User: The target is a HIT domain-containing protein from the Terrabacteria group, and the binder is a 94-residue minibinder.

Target sequence: MESESPGERPDCLACGLAAGTVPLLGGTLLRSPHWTVEHCVGPLGVGTLIVKPLRHITGVHELGVEEGAELGPLLTRVTTAVRTAVGDECEQVYVCLWSHAGRVPGHIHFVVQPARTSDIDRHGGAYGPGLQGALFAEGAEPETAAVEEFCGRVRRALGAG

Starting design: GESFAEIFRRARRAVPGLSDAELLATAQEAYALLARKVGEMDEDDLDALVELFQALAERPEARAFLRRHRYFMDYLGFGSRNRRRVLDRVLAGD

Backbone model:
């Protein structure tokens, strides 16, 4: 069985978003030779970005040397942009991978999620995985105009650096 | 005080009187409680919650809300066994 080209797995949301066959609110924010960065389409409100490889792989151990070499600088650049775009209430930017092969589909993706003071306060001082779970439970939809405005701020931050 | 099961059964009895907006808000509130408190719920609590969600999910907007969250539990990795089991039972007819 031959490997599929990047973005050609029809049952994979991450592949569809990367290939442009699934609509992507806010558009692509940054693309390197092996990675793409976009606003999260899931119910985490505004400000969470996804950093994922273009190739459909399901484990970090499957990264090639060049894919791995790009990741560190990319994460630094993206987290800096998120911090700048969120501004004063950004206490931390979490970078997490909870992708789990065996679910539909397991294409790995890093969730780059700001932890805002207001979110922490609203959830009783929760932080880390507890805060992430609480925010997911709120189920806030990433509203079109707000996502586009946030993505504009991210692009400016990426350009300034 | 009142158990989760009693809370969910009372909410279920109120469903026929809810507007579409109130019904969606109820689904969102019940889902938030599941997400925060699933570790404190026993099987009777979970059964009562499934019955509440089944009633709410007769309306397309509430069903779509639950379906979207079920999908993103796996995609983003924020689900748990019991949260998935509850929604899987509700969505089984899809």
């Amino acid at each position: 069985m031959e490997s599929e080209s990047p973005g050609e797995r029809p049952d994979c949301l991450a592949c569809g978003l990367a290939a442009g066959t699934v609509p992507l609110l806010g558009g692509t924010l940054l693309r390197s030779p092996h990675w793409t960065v976009e606003h999260c389409v899931g119910p985490l409100g505004v400000g969470t970005l996804i950093v994922k490889p273009l190739r459909h792989i399901t484990g970090v151990h499957e990264l090639g040397v060049e894919e791995g070499a790009e990741l560190g600088p990319l994460l630094t650049r993206v987290t800096t942009a998120v911090r700048t775009a969120v501004g004063d209430e950004c206490e931390q930017v979490y970078v997490c991978l909870w992708s789990h092969a065996g679910r539909v589909p397991g294409h790995i993706h890093f969730v780059v999620q700001p932890a805002r003071t207001s979110d922490i306060d609203r959830h009783g001082g929760a932080y880390g995985p507890g805060l992430q779970g609480a925010l997911f439970a709120e189920g806030a939809e990433p509203e079109t105009a707000a996502v586009e405005e946030f993505c504009g701020r991210v692009r400016r931050a990426l350009g300034a650096g | 005080g009142e158990s989760f099961a009693e809370i969910f059964r009372r909410a279920r009895r109120a469903v026929p009187g809810l507007s579409d907006a109130e019904l969606l808000a109820t689904a969102q509130e019940a889902y938030a409680l599941l997400a925060r408190k699933v570790g404190e719920m026993d099987e009777d609590d979970l059964d009562a919650l499934v019955e509440l969600f089944q009633a709410l999910a007769e309306r397309p907007e509430a069903r779509a809300f639950l379906r979207r969250h079920r999908y993103f539990m796996d995609y983003l990795g924020f689900g748990s066994r019991n949260r998935r089991r509850v929604l899987d039972r509700v969505l089984a007819g899809d």

How does the binder sit?

Expert: Binder helix 4 makes most of the contact. Its F72, Y75 and L76 cover a largely hydrophobic surface including target L13, V41, L44 and F136, and its R68 forms a salt bridge with target E141. Binder helix 2 rests against target A137. All structures here are modelled, and every statement about binding is a prediction from those models, not a measurement.

User: What do A35→V, F72→Y and F78→M do together? A35 touches target A137; F72 meets target L13, V41, G42, P43 and F136; and F78, in a loop, meets target L44, W98, Q132 and F136.

Expert: Predicted binding is much stronger, and this design becomes the parent sequence. V35 adds target F136, Y72 leaves target L13 but hydrogen-bonds to target E141, and M78 keeps only target Q132 and F136. The new hydroxyl bond and valine's extra bulk may both help, but no swap is isolated.

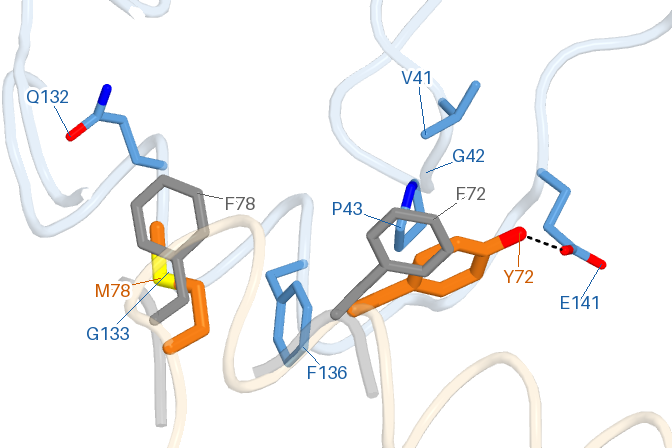
F72→Y and F78→M near target P43, Q132, F136 and E141, with old side chains gray, new ones orange and target residues blue. Throughout, dashed lines are the polar contacts of just the one model drawn; a bond that most other predictions lack is treated as absent in the text.

User: What about L76→S? The leucine lies against target L44 and F136.

Expert: Predicted affinity falls sharply, and the binder cannot be placed reliably. Serine is probably too small and polar for this greasy patch.

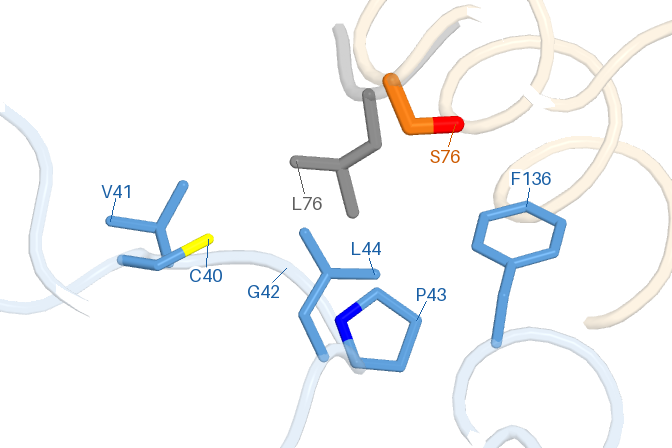
L76→S beside target P43, L44 and F136.

User: And R36→N with Y71→F? R36 touches target A137, while Y71 meets target L13, V104 and P105.

Expert: The design comes out behind in the prediction. N36 only grazes target A137, and F71 retains just target L13. Asparagine's shorter reach may matter, but either swap could be responsible.

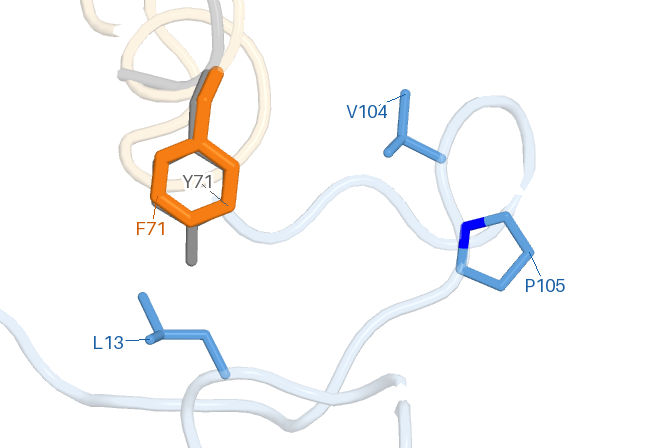
Y71→F beside target L13, V104 and P105.

User: How about D74→Y with M78→V? D74 rests on target R103, and M78 on target Q132 and F136.

Expert: Computed binding goes down steeply, with no dependable arrangement of the complex. Losing an acid near the target's arginine could hurt, as could shortening the methionine.

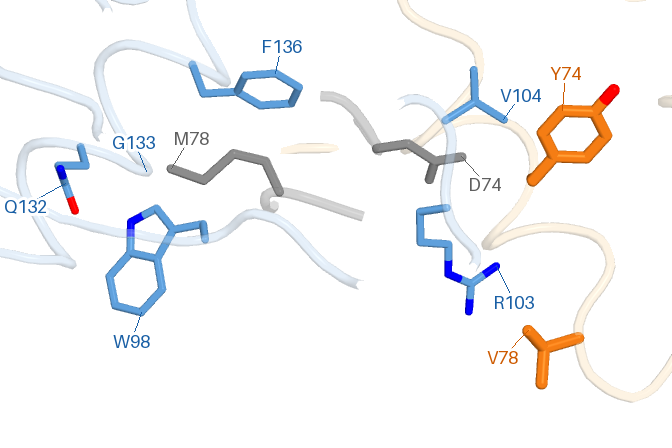
D74→Y and M78→V, overlaid on the parent's pose, near target R103, Q132 and F136.

User: What of R36→N, R68→M and D74→N? The old residues meet target A137, E141 and R103, respectively.

Expert: The combination is predicted to be strongly deleterious, and the binder's position is uncertain. R68 and D74 each face an opposite charge, so neutralizing them plausibly costs attraction, though N36 may contribute.

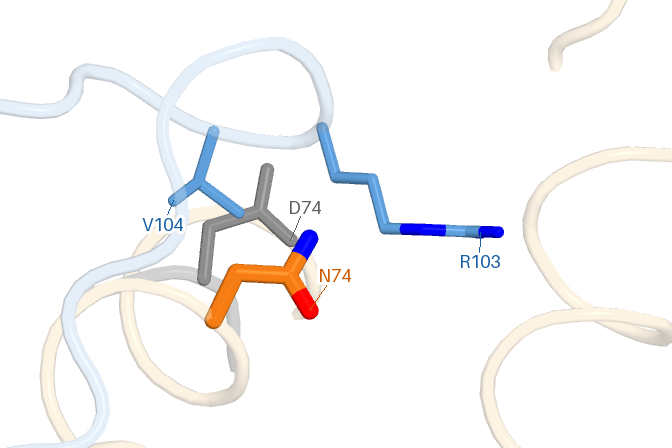
D74→N beside target R103 and V104.

User: And M78→I alone, where methionine touches target Q132 and F136?

Expert: Predicted binding is much weaker, with no trustworthy model of the contacts. Isoleucine is also hydrophobic, so the site may need a longer side chain that does not branch next to the backbone.

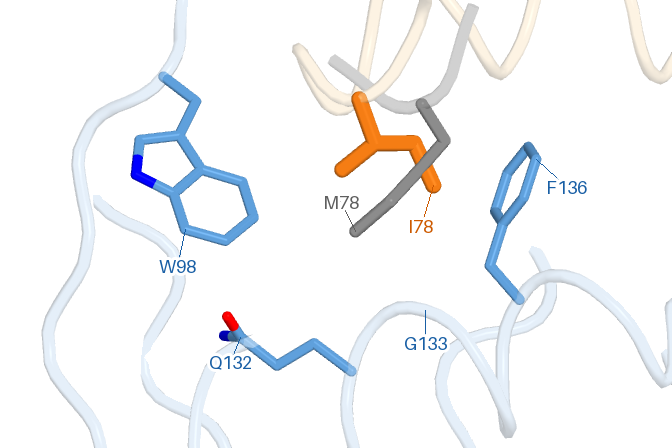
M78→I near target W98, Q132 and F136.

User: What does Y31→W do? This helix 2 tyrosine only brushes target F136.

Expert: Predicted affinity rises, and W31 joins the parent sequence. It lies against target F136 and A137 and hydrogen-bonds to the F136 backbone, although binder Y72 loses touch with that residue. The larger indole probably spans a gap while offering its NH to a backbone carbonyl.

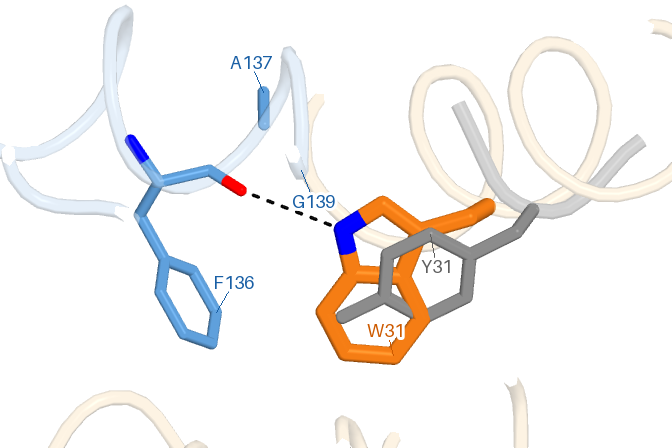
Y31→W beside target F136, A137 and G139.

User: And H69→V? This helix 4 histidine touches target G139 and E141 and hydrogen-bonds to the G139 backbone.

Expert: It comes out far behind in the prediction. V69 merely skims target F136, and binder Y72 loses its bond to target E141. Valine's side chain cannot hydrogen-bond, which may unsettle this whole polar cluster.

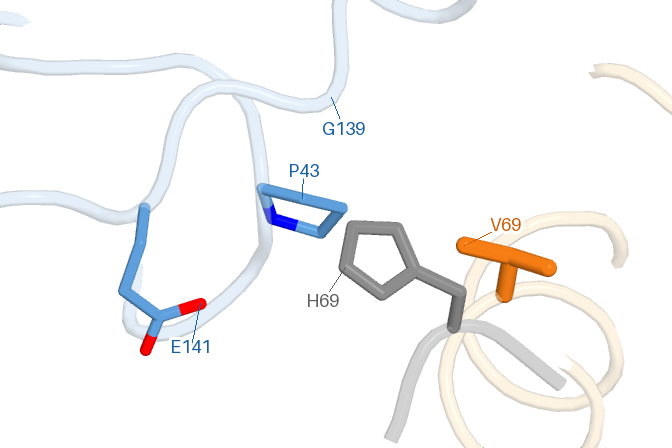
H69→V near target P43, G139 and E141.

User: How do A64→D and Y71→I fare? Both are in helix 4, where A64 has no lasting target contact and Y71 leans on target L13.

Expert: The pair is predicted to be beneficial, and both enter the parent sequence. D64 stays off the target and I71 scarcely reaches target L13, while binder H69 gains target P43 and binder Y75 gains target A14. The helix may settle differently, but the swapped residues' own contacts do not explain the gain.

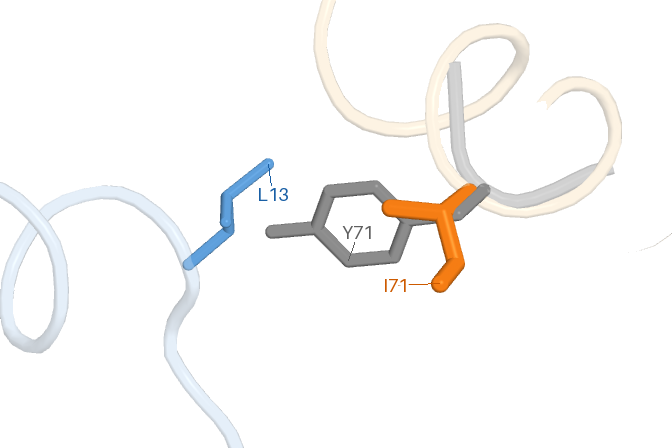
Y71→I beside target L13.

User: What about R68→L with Y72→L? R68 forms the salt bridge to target E141, and Y72 hydrogen-bonds to it while covering target V41, G42 and P43.

Expert: Predicted affinity falls a long way, and no convincing complex emerges. Leucine can make neither polar interaction, so the target's glutamate probably loses both partners.

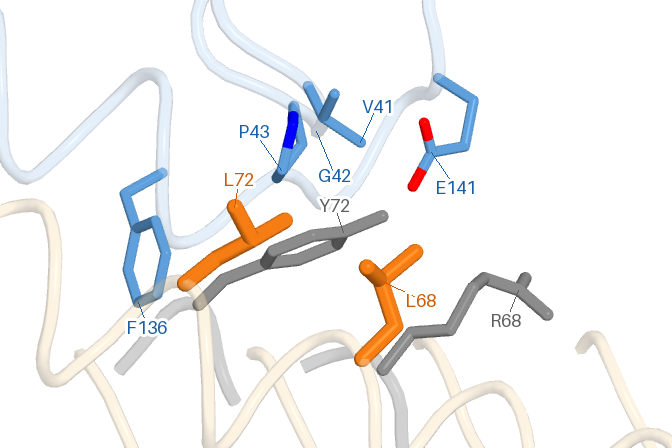
R68→L and Y72→L near target V41, P43 and E141.

User: And R68→Y, Y75→F and L76→F? R68 pairs with target E141; Y75 touches target L13, A14, V41, I50 and H109; and L76 meets target L44 and F136.

Expert: Computed binding goes down greatly. Y68 hardly reaches target E141, and F75 keeps only target I50 and H109. F76 adds target C40 and V111, but that apparently fails to offset the lost salt bridge and packing, or its bulk is itself a problem.

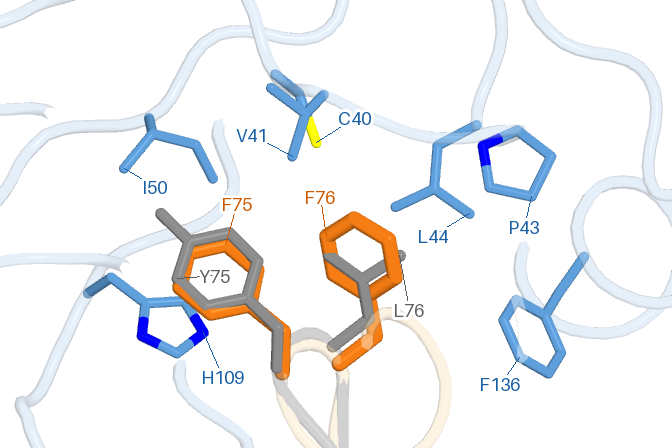
Y75→F and L76→F near target C40, L44, I50 and H109.

User: What happens with V35→A, Y72→E and G77→Y? V35 touches target F136 and A137, Y72 bonds to target E141, and the loop residue G77 grazes target W98.

Expert: Predicted binding is far weaker, and the model settles on no clear placement. E72 would probably repel target E141, though trimming the valine or crowding the loop could also hurt.

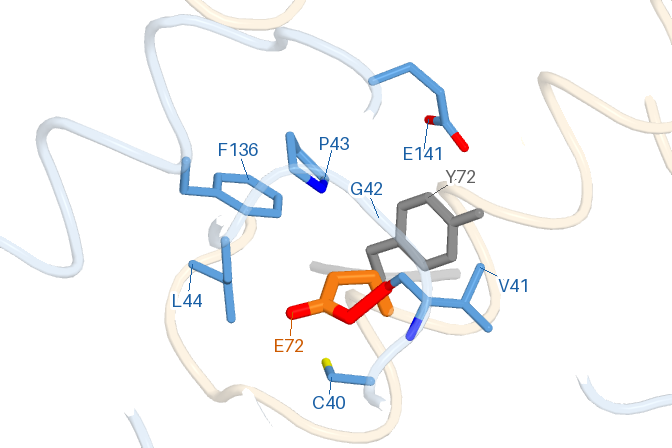
Y72→E near target V41, P43 and E141.

User: How about R68→N, Y75→Q and R84→Y? R68 pairs with target E141, Y75 fills the site between target L13 and H109, and R84, in helix 5, brushes target R103 and V104.

Expert: This design is predicted to be deleterious. N68 loses the salt bridge, Y84 makes no consistent contact, and Q75 keeps only target L13 and a hydrogen bond from its own backbone to target H109. Reduced packing and charge pairing are both plausible causes.

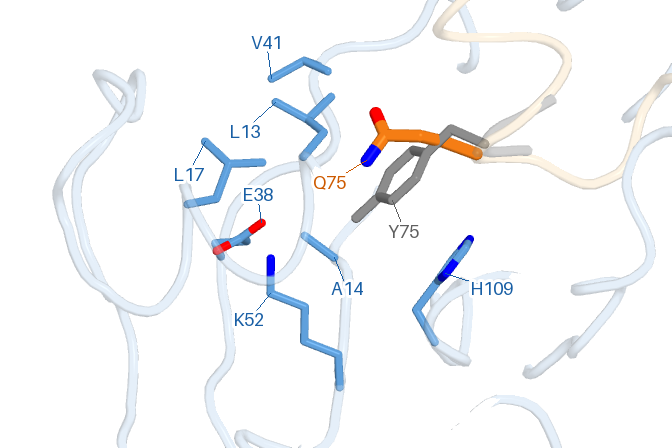
Y75→Q near target L13, A14, V41 and H109.

User: And Y75→S alone, replacing the ring at that same site?

Expert: Predicted affinity falls. S75 preserves the backbone hydrogen bond to target H109 but none of the packing, suggesting that the ring's value lies in filling this hydrophobic space.

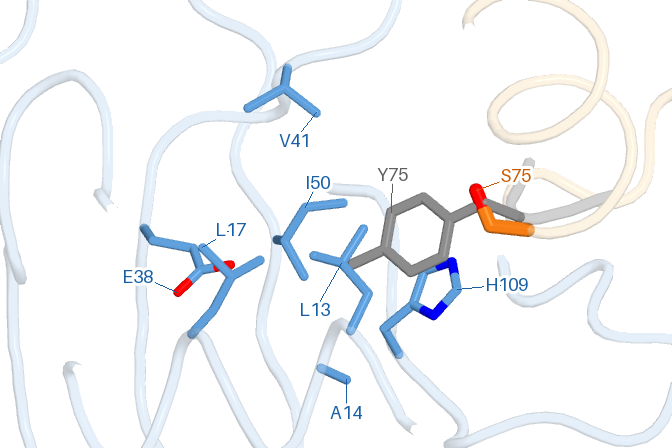
Y75→S near target L13, V41, I50 and H109.

User: What about W31→I? The tryptophan covers target F136 and A137 and bonds to the F136 backbone.

Expert: The swap comes out well behind in the prediction, by a large margin. I31 has no stable target contact, and binder H69 loses target P43 and G139. Binder Q28 gains a hydrogen bond to the backbone of target E138, apparently too little to replace the indole's reach and bonding.

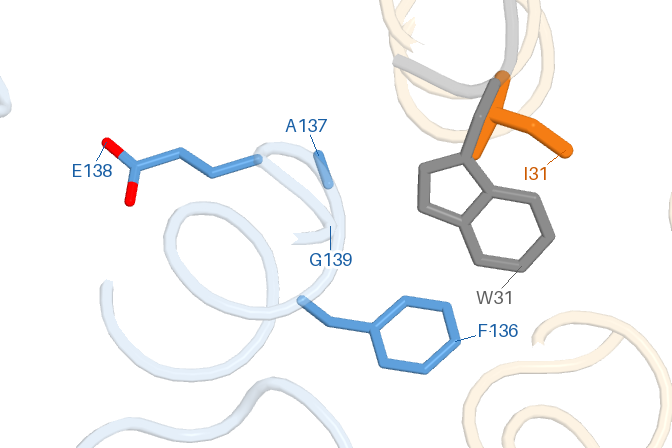
W31→I near target F136, A137, E138 and G139.

User: And Y72→H, M73→Y and Y75→D? Y72 spans target V41 to P43 and E141, M73 skims target F136, and Y75 sits among target L13, I50 and H109.

Expert: Together they are predicted to be severely deleterious, leaving the binding geometry unresolved. Burying aspartate among hydrophobic residues is probably costly, but its effect cannot be separated from the others.

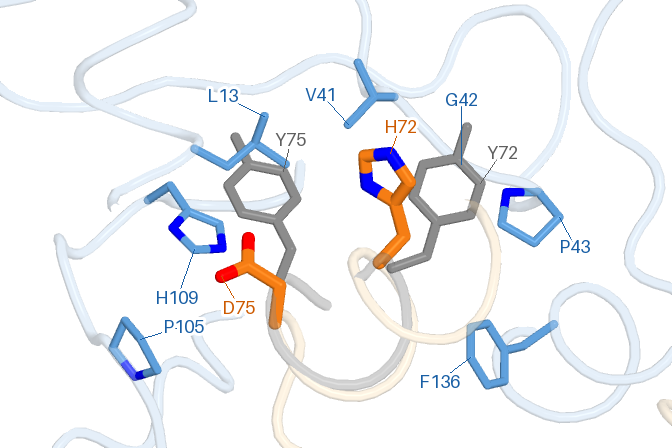
Y72→H and Y75→D, overlaid on the parent's pose, near target L13, V41, P43 and H109.

User: What do H69→S, M73→Q and Y75→H do? H69 bonds to the backbone of target G139, while M73 skims target F136 and Y75 fills the site beside target H109.

Expert: Computed binding goes down sharply. S69 loses that bond, Q73 rests on target F136, and H75 no longer reaches target V41 or I50. Binder W31 also loses its hydrogen bond. As with valine at 69, removing the histidine may be part of the cause.

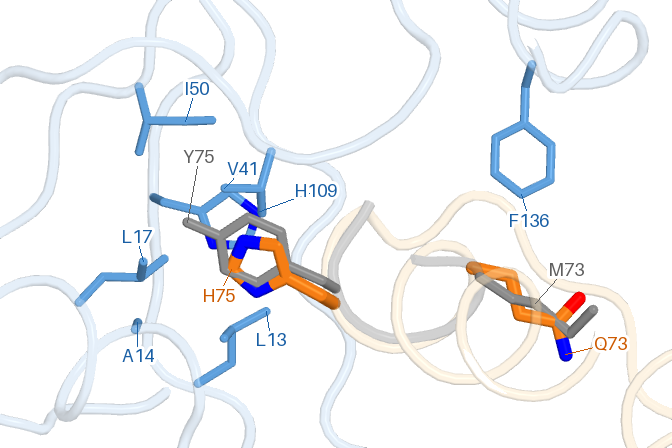
M73→Q and Y75→H near target L13, A14, H109 and F136.

User: Which design leads overall?

Expert: The one carrying Y31→W, A35→V, A64→D, Y71→I, F72→Y and F78→M, whose predicted binding is much stronger than the starting design's.

Final design: GESFAEIFRRARRAVPGLSDAELLATAQEAWALLVRKVGEMDEDDLDALVELFQALAERPEARDFLRRHRIYMDYLGMGSRNRRRVLDRVLAGD

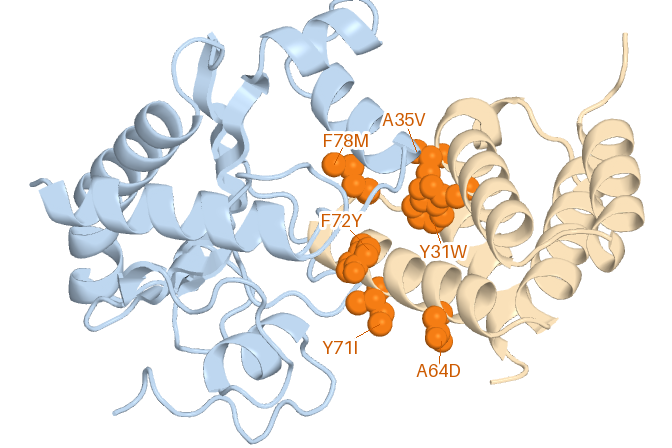
The final complex, with the target pale blue, the binder pale orange and side chains that differ from the start as orange spheres.

User: What does this target want from a binder?

Expert: The predictions favor well-fitted hydrophobic packing edged by specific polar bonds. Single swaps give the clearest support: binder W31, L76 and M78 around target F136, binder Y75 between target L13 and H109, and binder H69 bonding to the backbone of target G139. Combined swaps suggest keeping binder R68 and Y72 as charged and hydrogen-bonding partners for target E141, and binder V35 against target F136 and A137. Binder position 71 need not be aromatic.

In the binder, the predictions disfavor small polar residues at 75 and 76, and beta-branched replacements at 31, 69 and 78. Less certainly, they argue against acids at 72 or 75 and against removing the charges at 68 and 74.